Engineer: The target is a bacterial ParA family protein, possibly just one domain of it. What is the site like?

Analyst: It is a mostly helical surface with both hydrophobic and charged side chains, and the binder is a nanobody. All structures and binding outcomes here are computed, not measured.

Engineer: Both chains are numbered sequentially, with no antibody numbering scheme.

The target is: MIIVVLSFKGGVAKTITAIHIAESLSKHRGRRVVLGDGDAIRTALNWYKRGLAANHNVGFTVFDGDEQPPDGFTDLVIDTPGNPNEVELTQLANAADFLIIPTSCSPAAIEATIQTLTQFNELTPDRYRVLLSLVPPRPSRRGERVQQALVQASIPTFTQAIQRRDCYLDAELSGCTVSMLSGKAAAGAAAEWESVGAELWKLTKSFR

The starting nanobody, our first reference, is: EVQLVESGGGLVQAGGSLRLSCVASGIILESHFVAWYRQPPGNERDWVATIIVSITAYADSVKGRFTVSRDNAKNTLYLQMNSLEPEDTATYYCWDDDSKIWGQGTLVTVSS

Folding the sequences together gives this model.
Amino acid sequence: MIIVVLSFKGGVAKTITAIHIAESLSKHRGRRVVLGDGDAIRTALNWYKRGLAANHNVGFTVFDGDEQPPDGFTDLVIDTPGNPNEVELTQLANAADFLIIPTSCSPAAIEATIQTLTQFNELTPDRYRVLLSLVPPRPSRRGERVQQALVQASIPTFTQAIQRRDCYLDAELSGCTVSMLSGKAAAGAAAEWESVGAELWKLTKSFR
Amino acid sequence: EVQLVESGGGLVQAGGSLRLSCVASGIILESHFVAWYRQPPGNERDWVATIIVSITAYADSVKGRFTVSRDNAKNTLYLQMNSLEPEDTATYYCWDDDSKIWGQGTLVTVSS
């Protein structure tokens, strides 16, 4: 199946989302996952190369999104350049089986997401989920309130939100995922992605 | 300096309505995460409603009865409270999560 990760505002953890979704899919039996890096600076590809040099096995391969995907994959995750215009969004919606739209708790990120989704009526609610990312840690309630507002506005949203954590910087620098790091913060991050991944797996059953 | 000033509280009979206002200075409300809270007598502050750009969220106890809105030209947050119950008696506060500032509050008393 083809999973597209896209955003309508920068600074929403789009590449981190693509990496951890690809990892989650790769843990299912019989799945051969590839991640296409369409980001302008190739953040995912550079991360992957660092991981290979450190002998990390993330369970999937990363390729340059300007090239053809490797043969023999079951799942393709695409990390898009972001900020698609209406034509580009239509092309992505037609190419994808399912879209994941990370957004942060900032009013600007929420506005960009709502405006685009409201104007683009051709994407049915079963074809995408918004993922709330970079959620401030407890005791902040901001993540809960934003998620409640998205749900009350009938915007399809993952049940699990992704908390802002410094361990993602360590994972990026090391060329690994948070599931490969030690400590409570990394364990909490890994548990969040397991929950998102389980929900995604259920939502995408018809495409397998 | 950030200031939030609530007004519109008072005494109202059960089943009645009130509209609260929160006028902000030193910030642009549209670009901030803002909310209404309330503190019943002798209790902790409870979240009531949030508005983020064009979407809203409500506590279950007020859903369907209260409406949060914002007038960007006046830099003012509103809470329309309908079908008021004695349990809605509280001091109502405006909260800006970005600056971590509370308003001074406005008292709402709902008589039976």

The binder's F33, in CDR1, rests against the target's R142, R145 and V146. Is F33E harmful or helpful?

Analyst: Very harmful, the predictions suggest. No reliable binding arrangement emerges. Despite the nearby arginines, this position probably needs nonpolar bulk more than an opposite charge.

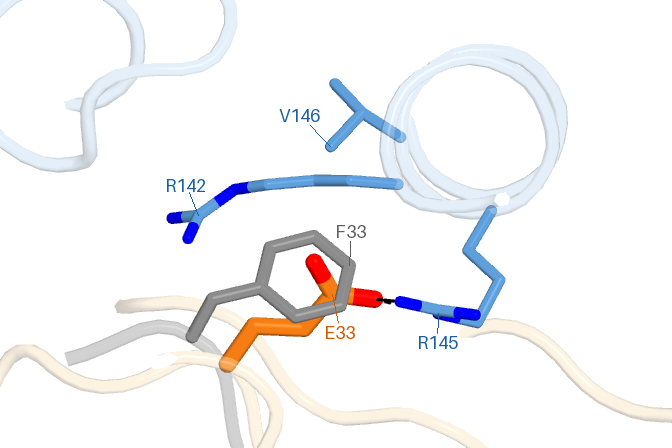
F33E beside the target's R142, R145 and V146, with the old side chain gray, the new one orange and target residues blue. Throughout, dashed lines are the polar contacts of just the one model drawn; some don't hold up in repeat predictions, and the text doesn't count them.

Engineer: CDR1's S31 only grazes the target's P107. Where does the S31T variant stand relative to the reference?

Analyst: About level in predicted binding. Threonine grazes P107 too, so its extra methyl seems to add little. We keep serine.

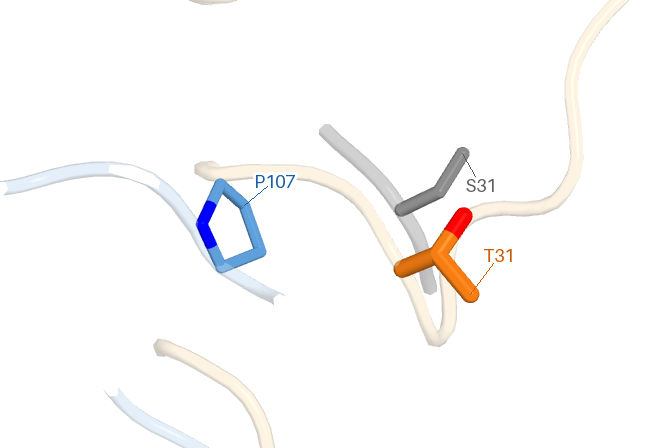
S31T with the target's P107.

Engineer: D98, in CDR3, forms a salt bridge with the target's R142. Is the D98S variant worse at binding?

Analyst: Yes, it is predicted to be far worse. Serine hardly reaches R142 and has no charge to pair with it, which likely explains the loss.

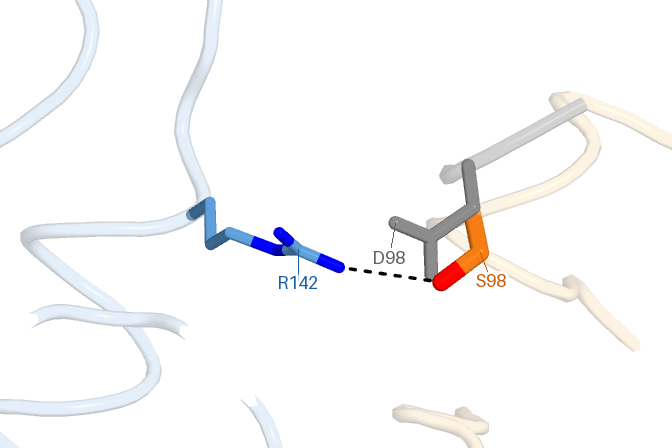
D98S with the target's R142.

Engineer: S31 brushes the target's P107, and CDR2's S54 brushes its I114. Are S31K and S54T together harmful or helpful?

Analyst: Helpful, going by the models, and this variant becomes the reference. Both new residues make the same faint contacts as before, so the gain is unexplained, and neither substitution can be credited alone.

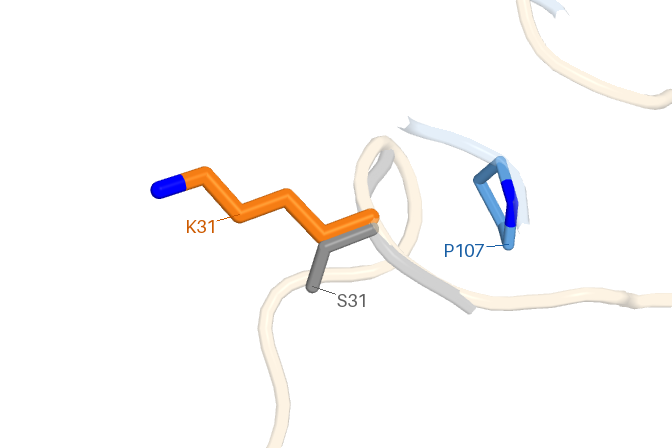
S31K with the target's P107.

Engineer: CDR3's D97 also has a salt bridge to the target's R142. Where does D97E stand?

Analyst: Behind the reference in predicted binding. Glutamate keeps the bridge and adds a hydrogen bond to the target's S140, so the contacts don't account for the drop. Perhaps the longer side chain fits less comfortably.

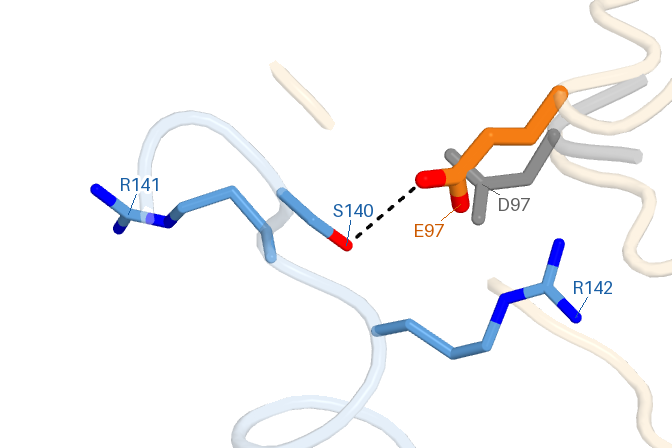
D97E among the target's S140, R141 and R142.

Engineer: Does D97G, replacing that same bridging aspartate, bind worse than the reference?

Analyst: Yes, much worse in the prediction. A backbone hydrogen bond to R142 replaces the bridge, and the binder's V53 stops packing against the target's P107. Both charge and length seem to matter at 97.

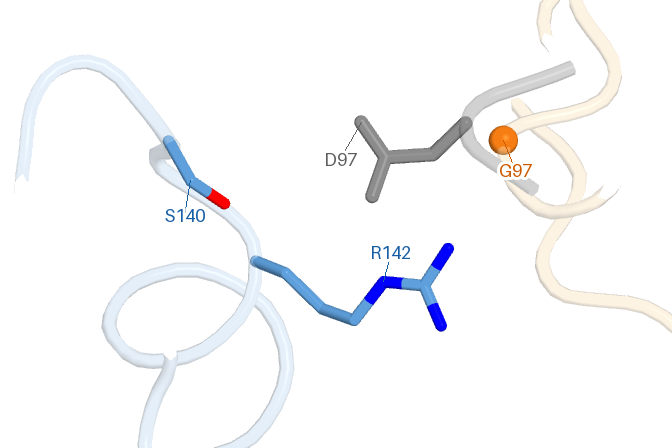
D97G with the target's S140 and R142.

Engineer: CDR2's A57 sits against the target's Q148 and A149, while D97 pairs with R142. Is A57W with D97E harmful or helpful?

Analyst: Strongly harmful, as modelled, with no dependable pose. D97E alone costs less, so tryptophan probably adds to the damage by crowding the helix where alanine fits.

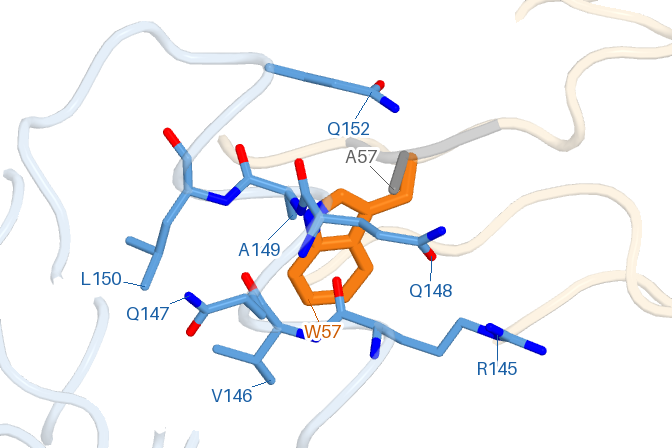
A57W laid onto the earlier design's pose, with target residues R145 through L150 and Q152.

Engineer: CDR2's I55 nestles among the target's I114, A149, L150 and A153, and D98 bridges to R142. Where does I55L with D98N stand?

Analyst: Far behind the reference, computationally, and the complex cannot be placed with confidence. Asparagine removes the charge, as serine does, which could be enough. Leucine's own effect remains unknown.

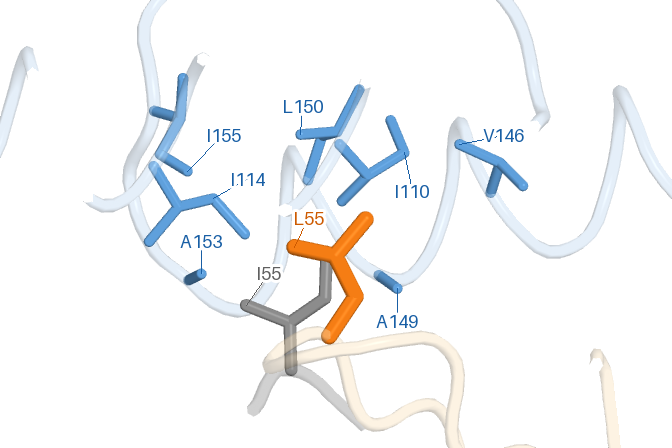
I55L laid onto the earlier design's pose, with target residues including I114, A149, L150 and A153.

Engineer: CDR1's H32 makes only slight contact with the target's P107. Is the H32I variant worse?

Analyst: Yes, it is expected to bind far worse. Isoleucine touches P107 just as lightly, and the binder's E30 is no longer near the target's like-charged E111, which should if anything help. The contacts offer no explanation, though histidine may support the loop's shape.

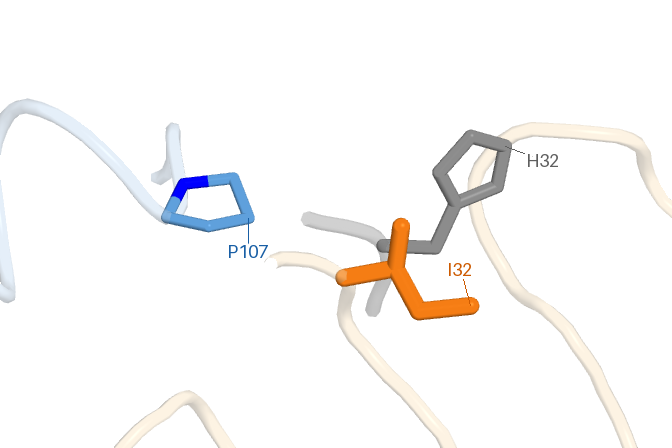
H32I with the target's P107.

Engineer: Back to F33, which lies against the target's R142, R145 and V146. Is F33I harmful or helpful?

Analyst: Helpful, the predictions indicate, so it joins K31 and T54 in the reference. Isoleucine packs against P107 and R142, and the binder's D97 now presses against R142 as well as bridging to it. A smaller hydrophobic side chain may let the acid settle closer.

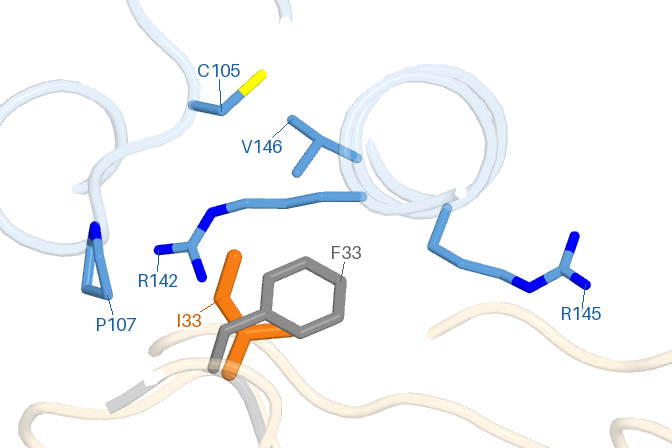
F33I with the target's C105, P107, R142, R145 and V146.

Engineer: With I33 contacting the target's P107 and R142, where does I33L stand?

Analyst: Ahead of the reference in predicted binding, so leucine is carried forward. It packs only against R142, but other contacts shift. The binder's K31 now lies against the target's E111 and forms a salt bridge with it, while V53 gains the target's I110 and I52 loses its V146. The benefit plausibly comes from this reseating.

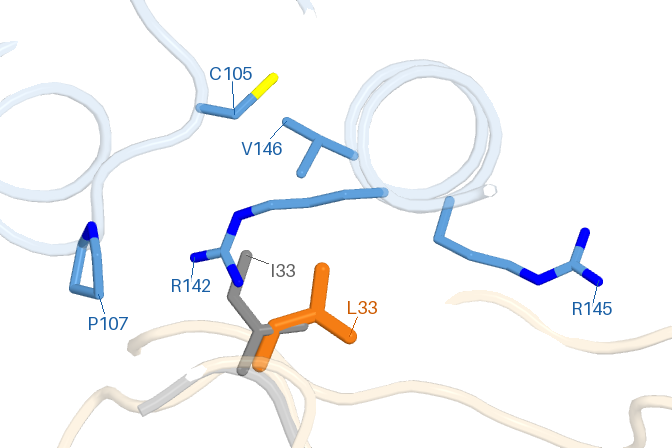
I33L with the target's C105, P107, R142, R145 and V146.

Engineer: L33 leans on the target's R142. Is the L33R variant worse at binding?

Analyst: Yes, far worse by prediction. The nanobody adopts a different pose, with R33 against the target's F73. Repulsion from R142 and R145 is a likely cause, though glutamate's result suggests that either charge is unwelcome here.

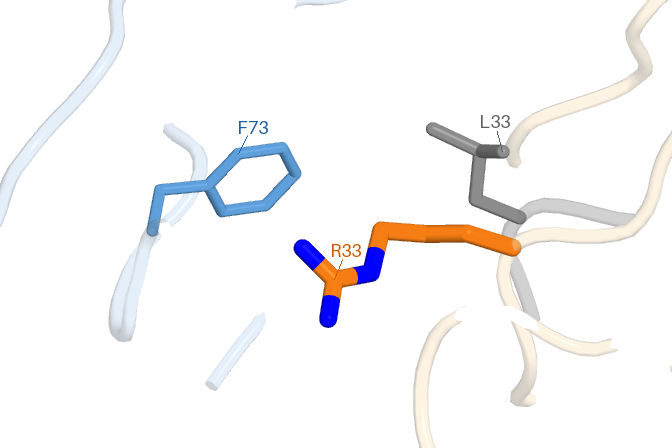
L33R with the target's F73, the old binder laid onto the new pose.

Engineer: In CDR2, I52 contacts the target's I110, and A57 its Q148 and A149. Are I52F and A57L together harmful or helpful?

Analyst: Severely harmful in the models, which yield no trustworthy pose. Both substitutions add bulk to spots that may already be snug, but their effects can't be separated.

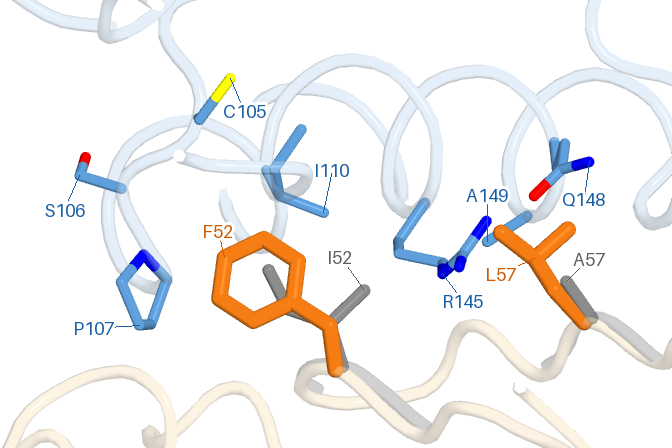
I52F and A57L laid onto the earlier design's pose, with target residues including I110, Q148 and A149.

Engineer: CDR2's V53 lies against the target's P107, I110 and E111, while T54 skims I114. Where does V53N with T54H stand?

Analyst: Far behind the reference, according to the predictions. N53 hydrogen-bonds to the backbone of P107, H54 finds no lasting contact, and the binder's K31 stops packing against E111. The hydrogen bond may be a poor trade for valine's nonpolar fit, although histidine could also be responsible.

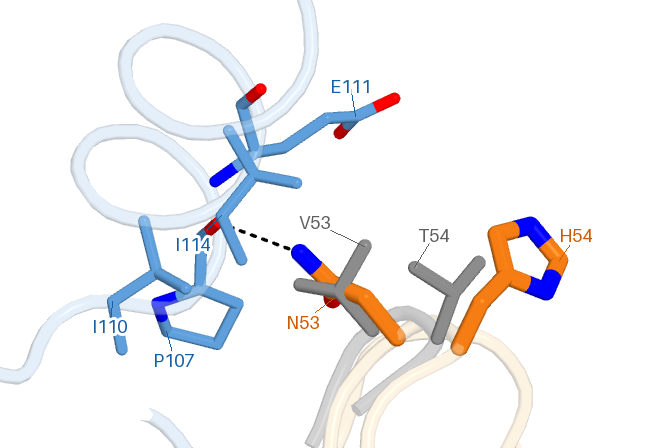
V53N and T54H with the target's P107, I110, E111 and I114.

Engineer: I55 occupies the patch formed by the target's I114, A149, L150 and A153. Is the I55W variant worse?

Analyst: Yes, its predicted binding is far worse. Tryptophan lies against I110, E111, I114 and Q115, giving up A149, L150 and A153, and the binder's V53 loses I110. The ring seems too large for the space between the helices.

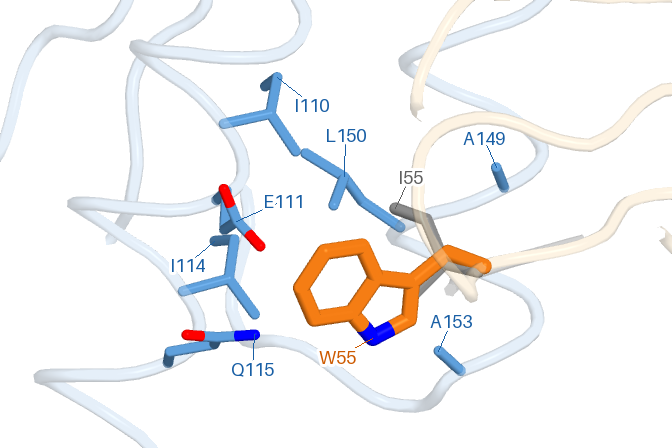
I55W with the target's I110, E111, I114, Q115, A149, L150 and A153.

Engineer: Which design comes out best overall?

Analyst: The one carrying S31K, F33L and S54T. It has a confidently modelled interface and is predicted to bind far better than the starting nanobody.

Its sequence is: EVQLVESGGGLVQAGGSLRLSCVASGIILEKHLVAWYRQPPGNERDWVATIIVTITAYADSVKGRFTVSRDNAKNTLYLQMNSLEPEDTATYYCWDDDSKIWGQGTLVTVSS

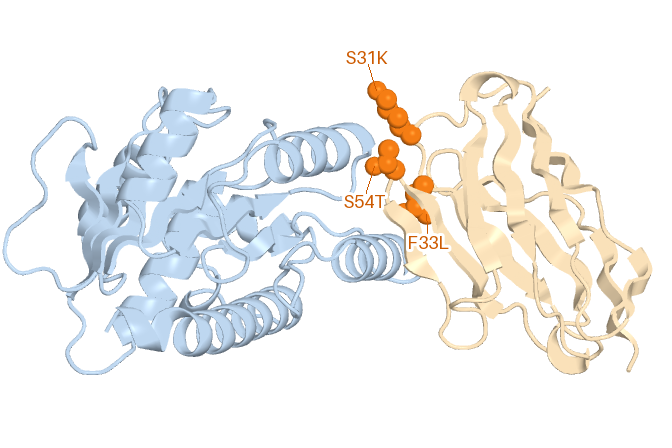
The final complex, with the target pale blue, the binder pale orange and side chains that differ from the start as orange spheres.

Engineer: So what does this target want from a binder?

Analyst: The predictions favor aspartates at binder positions 97 and 98, paired with the target's R142, and a medium-sized aliphatic residue at 33, leucine being the best tried. They also favor keeping I52, V53 and I55 against the hydrophobic surface around the target's P107, I110, I114 and L150, with small A57 beside Q148 and A149. The binder's K31 pairs with the target's E111, though its contribution is never isolated. Its framework W47 packs against R145 and Q148, and the backbone of its Y58 hydrogen-bonds to Q152, but neither position is varied.

The models argue against a charge at 33, neutralizing either aspartate, lengthening D97, or putting isoleucine at 32 or tryptophan at 55. Extra bulk at 52 or 57 and a polar residue at 53 also look unfavorable, though that evidence comes only from paired substitutions.